The binder, a nanobody, covers a surface of a Flavobacteriaceae SMI1/KNR4 family protein made up of a helical stretch and nearby loops. The helix presents hydrophobic side chains alongside charged ones, and the loops add glutamines, glutamates and a serine-tryptophan-isoleucine segment.

Target sequence: MGNLPATEKEIAETEIRLGIKLPADYKEFLKIANGYPTYNDAVEPSFEKINQIEYLKNFDPDMIKIWSQKQTEDIGKELNKSIIVAGKQEEQWFLLIPPTDKNDKWKYWKFASWIPGEIEYKNLTEYFLDTINGIE

Starting nanobody, numbered sequentially along the chain: QVQLQESGGGLVQPGGSLRLSCAASGTILSLSLLGWYRQAPGKERELVASIFPTGLTYYAESVEGRFTISRDNVKNTLYLQMNSLKPEDTAMYYCRDFSRNSWGQGTQVTVSS

Folding the sequences together gives this model.
Amino acid sequence: MGNLPATEKEIAETEIRLGIKLPADYKEFLKIANGYPTYNDAVEPSFEKINQIEYLKNFDPDMIKIWSQKQTEDIGKELNKSIIVAGKQEEQWFLLIPPTDKNDKWKYWKFASWIPGEIEYKNLTEYFLDTINGIE
Amino acid sequence: QVQLQESGGGLVQPGGSLRLSCAASGTILSLSLLGWYRQAPGKERELVASIFPTGLTYYAESVEGRFTISRDNVKNTLYLQMNSLKPEDTAMYYCRDFSRNSWGQGTQVTVSS
């Protein structure tokens, strides 16, 4: 289920739909597996098929409202920009956060509704390596 | 398994008050981001109030100043105190544990003369 690679066309259609170019490592991952259910989805969010990813503000606008209070606004700002790529039906999410300007990099967050809710990774490789080490 | 059960709904006159309770098992509410939602007939479910583990609260504009969300960590129970109730507050009220992505079954609040 959902293990066929994403096509270049499917990725391009999604980039048009979102109005943004996705990070290269994520697109390479999609060309390996489009949709990636995890073995332990209670703690490792299952990756969505490319046609199911969306801006978090459209998926869960209430979460944006809750986290956008002054005391949490730095997190709320990042959530407001984010694209949910994993965990839409699960407890924890994986979010891709676009850079604010040309010199910034994409941020890679595993996110849950607790405090602190975010774990930031340098890239997808770091996330997957962390997940493997946590299972050992 | 997480189970959330609301209670405390009922029929009340405009201007009246009700306190809703949400009792939890299979989770520790004091560690979770929690909230109350409501759904009027024919409308989408809407967020009413939320509370962080730290005690930080959010209220929808339509209820701010009239409703108070709180929790009792000893009883593992979430509350919604609803004052100055209006007919537009009529809805099925649901509690939600955001951290466990879990919902209660709902309790009906009806505000009418």

All structures and changes in binding described here are computed predictions, not laboratory measurements.

At the start, binder Leu33, Leu47, Ser50, Phe52 and Phe98 surround target Ile66, and binder Tyr37 hydrogen-bonds to target Asp62. Each trial makes substitutions in the template, the best nanobody so far, and is compared with it.

## Trial 1

The substitutions p.Phe52Ile/p.Phe98Val/p.Ser99Gly are predicted to be strongly deleterious. In the template, Phe52 rests against target Ile66, Trp67 and Ile115, Phe98 meets target Met63 and Ile66, and Ser99 hydrogen-bonds to the backbone of target Ser113. Smaller side chains could leave this hydrophobic surface poorly covered, and glycine has no hydroxyl, but the variant cannot be placed reliably enough to tell.

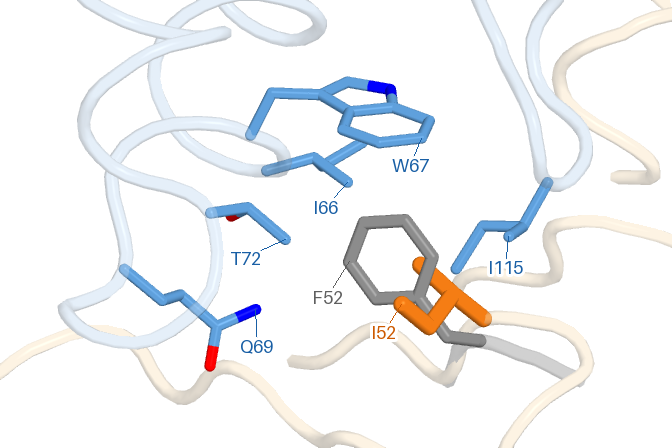
Binder p.Phe52Ile, with the old side chain in gray, the new one in orange, and target Ile66, Trp67, Gln69, Thr72 and Ile115 in blue. The close-ups each come from a single predicted structure, whose polar contacts are dashed; the text counts only contacts that most of the models share.

## Trial 2

With p.Leu33Tyr/p.Phe52Arg/p.Ser99Gln, predicted affinity decreases sharply. Binder Leu33 normally fits against target Ile66 and Ser113. Tyrosine may crowd that site, arginine would bring a charge to the nonpolar patch under Phe52, and glutamine may be too long to reproduce the serine's bond. No dependable complex emerges to test these inferences.

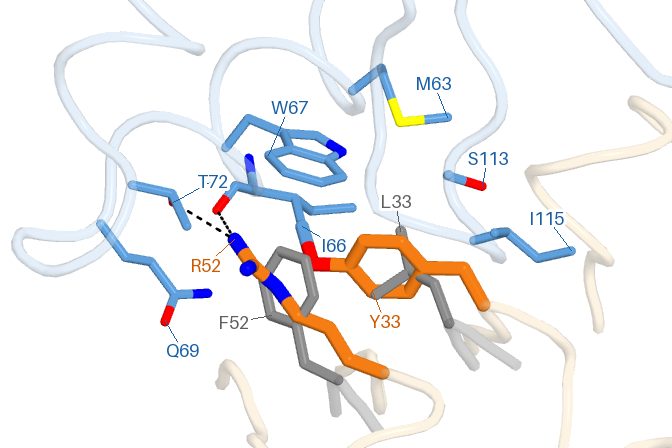
Binder p.Phe52Arg/p.Leu33Tyr among target residues including Met63, Ile66, Trp67 and Ser113.

## Trial 3

The p.Leu56Tyr/p.Ser99Asn/p.Arg100Lys variant ranks lower. Binder Leu56 lies against target Gln69 and Gln71, whereas tyrosine keeps only Gln71. Asn99 touches target Ser113 without the former hydrogen bond, and Lys100 preserves the salt bridge to target Glu91. The contacts lost at positions 56 and 99 are therefore plausible causes.

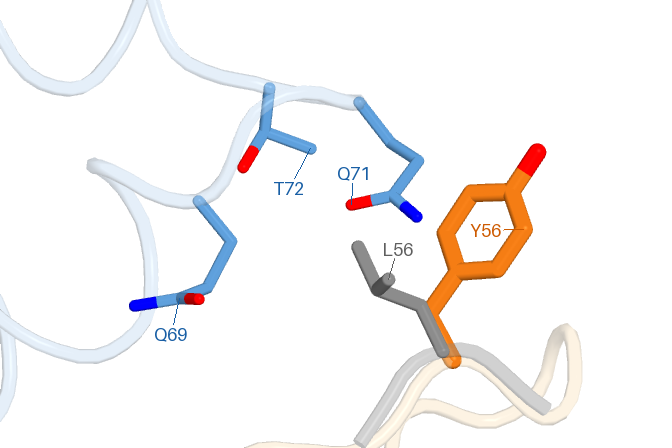
Binder p.Leu56Tyr beside target Gln69, Gln71 and Thr72.

## Trial 4

The p.Ser30Glu/p.Thr57Pro variant ranks higher and becomes the template. Position 30 has no persistent target contact before or after, and position 57 only grazes target Gln69. The gains appear elsewhere, as binder Phe52 reaches target Thr72 and binder Ser99 meets target Trp114. Proline restricts the backbone and may steady CDR2, although its effect cannot be separated from the glutamate's.

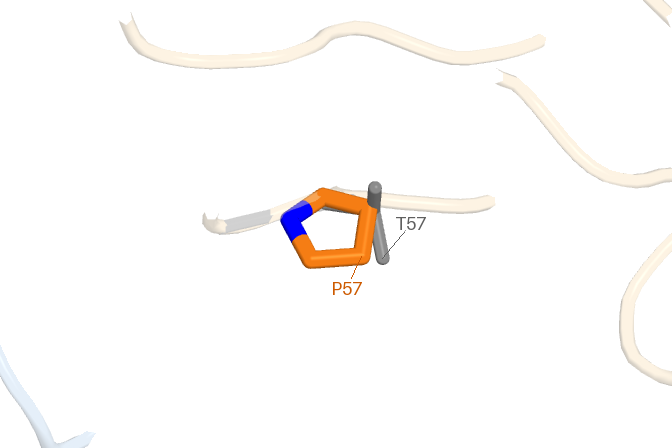
Binder p.Thr57Pro, with no target residue near enough to draw.

## Trial 5

For p.Leu56His/p.Tyr58Trp/p.Asn101Thr, predicted binding is greatly reduced. His56 trades leucine's packing on target Gln69 for a hydrogen bond, Trp58 keeps tyrosine's contacts with target Lys65 and Gln69, and Thr101 settles against target Gln89. Binder Ser99 loses its side-chain bond to target Ser113, which instead bonds to the CDR3 backbone. This rearrangement may be unfavorable, but the contacts do not explain so large a loss.

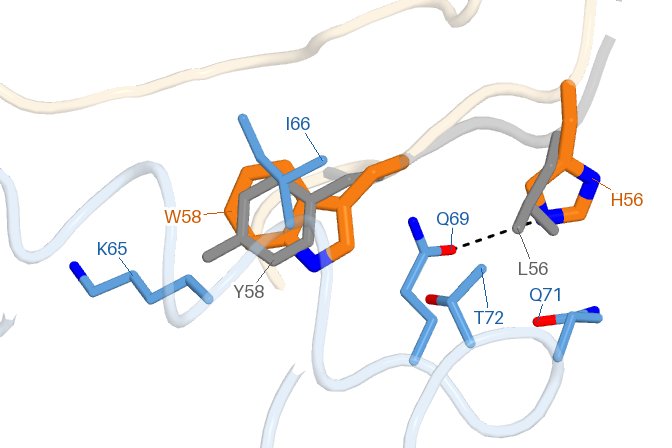
Binder p.Leu56His/p.Tyr58Trp with target Lys65, Ile66, Gln69, Gln71 and Thr72.

## Trial 6

Introducing p.Phe52Tyr/p.Arg96Thr/p.Arg100His is predicted to be highly deleterious, and leaves the binding geometry uncertain. Tyrosine would add a hydroxyl to the largely nonpolar site formed by target Ile66, Trp67, Thr72 and Ile115. Binder Arg96 and Arg100 only brush target Asp60 and Glu91, respectively, yet removing both could weaken longer-range attraction to these acidic residues.

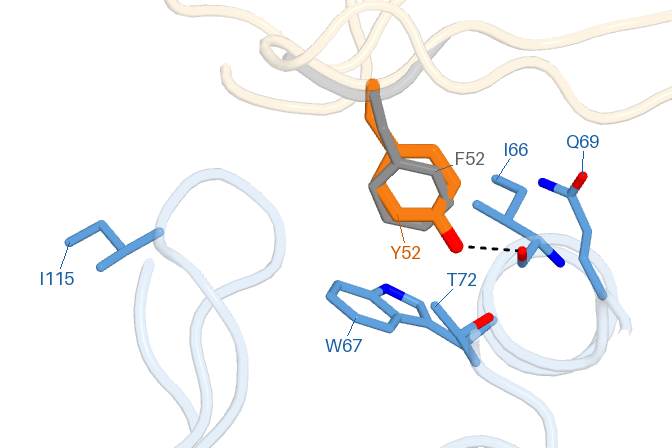
Binder p.Phe52Tyr with target Ile66, Trp67, Gln69, Thr72 and Ile115.

## Trial 7

Predicted binding with p.Ser32Tyr/p.Phe98Leu/p.Asn101Tyr is essentially unchanged, so the template stands. Leu98 only skims target Met63 and Ile66, which phenylalanine covers, and binder Ser99 loses its hold on target Ser113 and Trp114. Tyr32 stays peripheral. New packing may compensate: binder Tyr101, Leu33 and Tyr58 meet target Gln89, Met63 and Ile66, respectively.

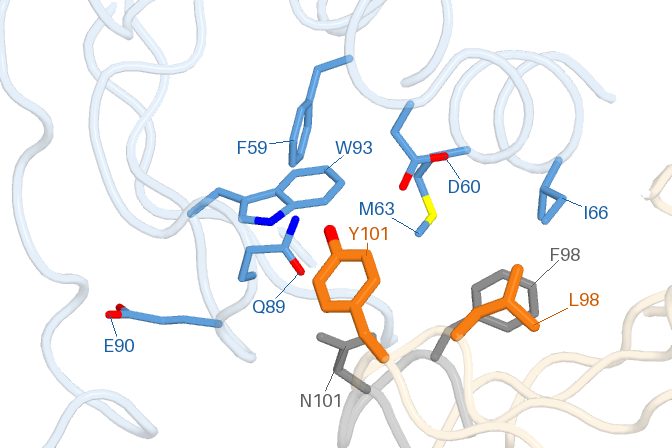
Binder p.Asn101Tyr/p.Phe98Leu among target residues including Met63, Ile66, Gln89 and Glu90.

## Trial 8

The combination p.Leu34Ile/p.Phe52Leu/p.Ser99Asp is predicted to be neutral and is not retained. Leu52 gives up target Thr72 and Ile115 but holds Ile66 and Trp67, suggesting that a suitably shaped aliphatic side chain can cover the helix. Asp99 maintains hydrogen bonding to target Ser113, and binder position 34 remains outside the interface.

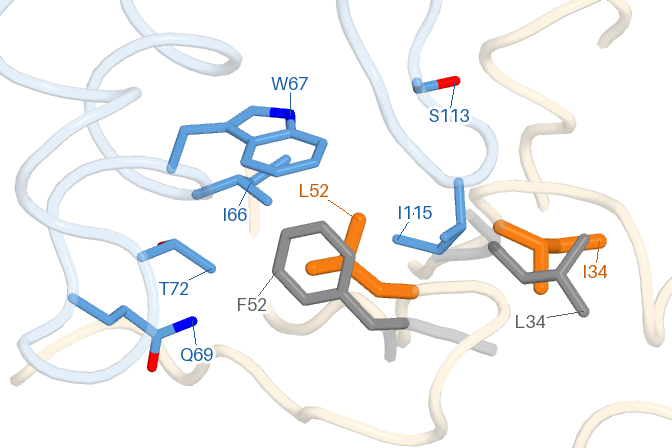
Binder p.Phe52Leu/p.Leu34Ile with target residues including Ile66, Trp67, Thr72 and Ile115.

## Trial 9

With p.Leu31Thr/p.Ser99Thr, the design ranks about level with the template, which is kept. Threonine retains a hydroxyl at position 99, extends the hydrogen bonding to target Ser113 and still contacts target Trp114. Either residue at binder position 31 scarcely reaches that tryptophan. Richer hydrogen bonding thus brings no evident gain in this pairing.

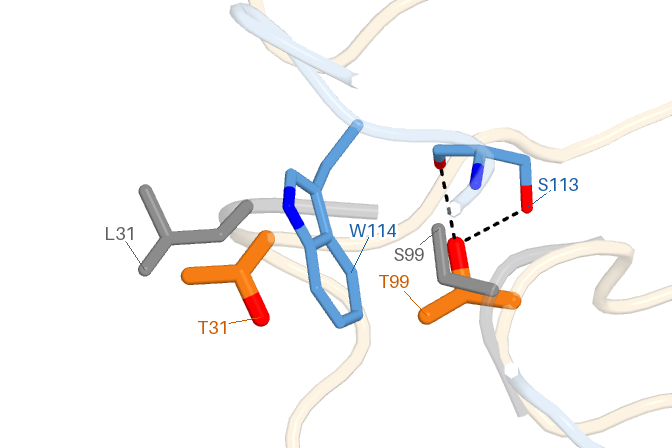
Binder p.Ser99Thr/p.Leu31Thr beside target Ser113 and Trp114.

## Trial 10

After p.Leu33Val/p.Tyr58Gln, predicted affinity decreases steeply. In the template, Leu33 spans target Ile66 and Ser113 and shares a main-chain hydrogen bond with the latter, while Tyr58 lies along target Lys65 and Gln69. Valine may be too short to bridge helix and loop, and glutamine lacks a broad aromatic face. The variant's own contacts cannot be assigned with confidence.

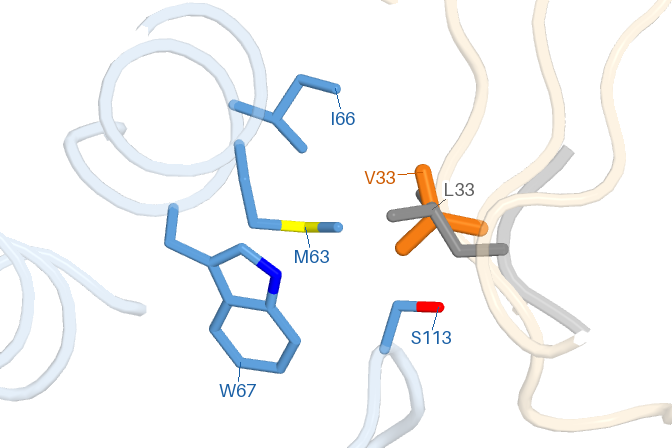
Binder p.Leu33Val with target Met63, Ile66, Trp67 and Ser113.

## Trial 11

The substitutions p.Ile28Ser/p.Leu34Thr/p.Thr54Asp are predicted to be deleterious. Positions 28 and 34 make no lasting target contact, and position 54 stays at the edge of target Ile115. Nevertheless, binder Phe52 loses target Thr72, and binder Ser99 loses target Trp114. Replacing hydrophobic residues may alter the support for the binding loops, or a charge near the target's isoleucine may be unfavorable.

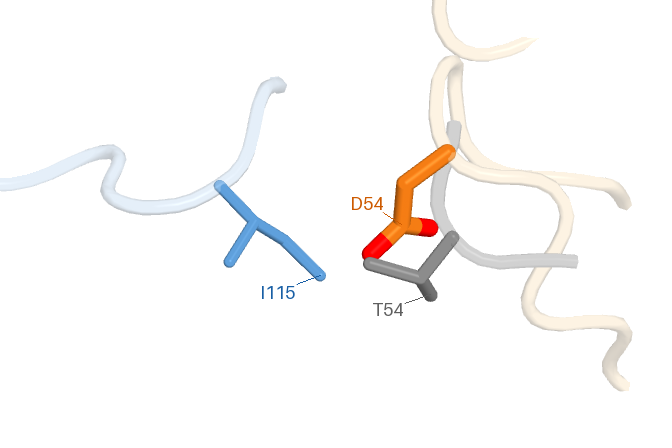
Binder p.Thr54Asp near target Ile115.

## Trial 12

The substitutions p.Thr54Asn/p.Phe98Leu/p.Ser99Thr are predicted to be beneficial and enter the template. Thr99 hydrogen-bonds to target Ser113 itself, where serine used its backbone. Leu98 loosens contact with target Met63 and Ile66, and Asn54 remains marginal to target Ile115.

Binder Leu33, Pro53 and Tyr58 gain packing against target Met63, Trp114 and Ile66, respectively, while binder Phe52 and Tyr58 release target Thr72 and Gln69. This shift toward hydrophobic partners may explain the gain. Leu98 and Thr99 each appear earlier in neutral combinations, and no single substitution can be credited.

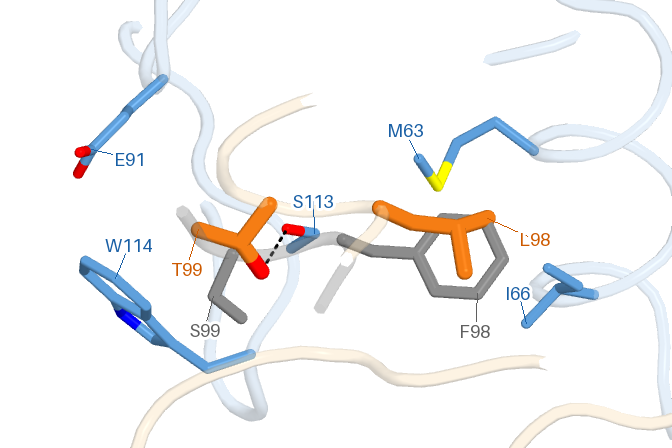
Binder p.Ser99Thr/p.Phe98Leu with target Met63, Ile66, Glu91, Ser113 and Trp114.

## Trial 13

The pair p.Pro53Asn/p.Pro57Ser leaves predicted binding about unchanged and is not carried forward. Asn53 preserves the contact with target Trp114 and adds a hydrogen bond to the backbone of target Ile115. Ser57, like proline, only grazes target Gln69. Neither proline appears indispensable in this setting.

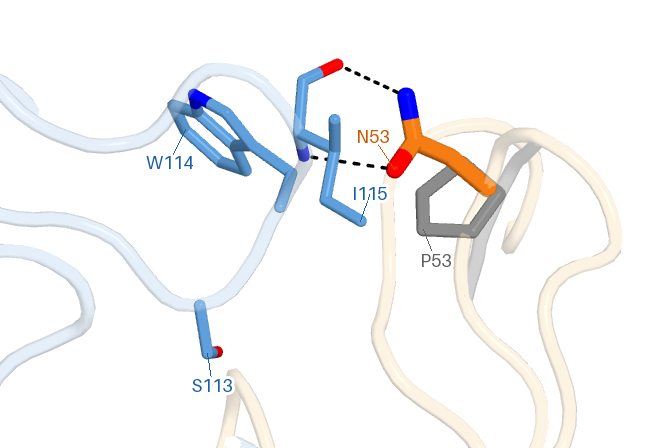
Binder p.Pro53Asn beside target Ser113, Trp114 and Ile115.

## Trial 14

The p.Leu56Phe/p.Thr99Ser variant ranks far lower. Phe56 still contacts target Gln69 and Gln71, Ser99 returns to the backbone of target Ser113, and binder Pro53 loses target Trp114. Every variant with a ring at position 56 ranks below its template, which suggests a poor steric fit, although the reversion at position 99 may also contribute.

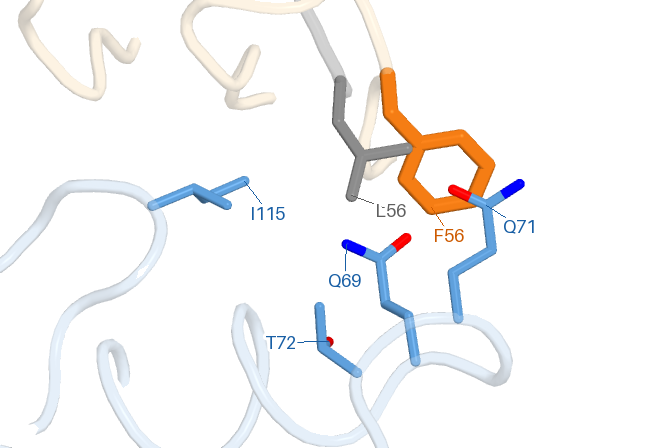
Binder p.Leu56Phe with target Gln69, Gln71, Thr72 and Ile115.

## Trial 15

With p.Leu31Thr/p.Leu34Thr/p.Asn101Gly, predicted affinity increases, and the variant becomes the template. Position 31 still only brushes target Trp114, and positions 34 and 101 have no stable target contact before or after, so direct contacts do not explain the gain. An effect on loop conformation is possible. Thr31 appears earlier in a neutral combination and Thr34 in a deleterious one, so neither ensures improvement.

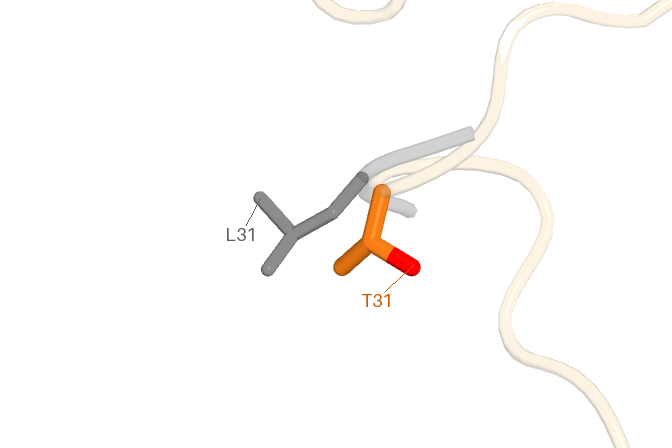
Binder p.Leu31Thr, with no target residue near enough to draw.

## The resulting design

The best design comes from trial 15 and ranks far higher than the starting nanobody, with a confidently predicted interface. It carries p.Ser30Glu/p.Leu31Thr/p.Leu34Thr/p.Thr54Asn/p.Thr57Pro/p.Phe98Leu/p.Ser99Thr/p.Asn101Gly.

Final sequence: QVQLQESGGGLVQPGGSLRLSCAASGTILETSLTGWYRQAPGKERELVASIFPNGLPYYAESVEGRFTISRDNVKNTLYLQMNSLKPEDTAMYYCRDLTRGSWGQGTQVTVSS

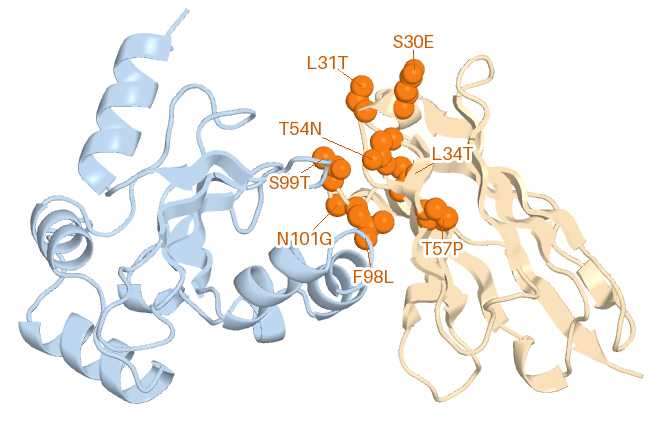
The final complex, with the target in pale blue, the binder in pale orange and side chains that differ from the start as orange spheres.

The predictions favor hydrophobic coverage of target Ile66 and its neighbors, with leucine at binder position 33, phenylalanine or possibly leucine at 52, and tyrosine at 58. Framework Tyr37, Leu47 and Ser50 complete the binder's contact with the helix, though none is varied. Along the target's loops, the predictions favor binder Leu56 against target Gln69 and Gln71, a small hydrogen-bonding residue such as Thr99 at target Ser113, and a positive residue at 100 opposite target Glu91. Position 98 need not be aromatic.

Because substitutions are only tested in groups, the choices to avoid are inferred: rings at binder position 56, isoleucine or polar groups at 52, valine or tyrosine at 33, tryptophan or glutamine at 58, and the joint loss of Arg96 and Arg100.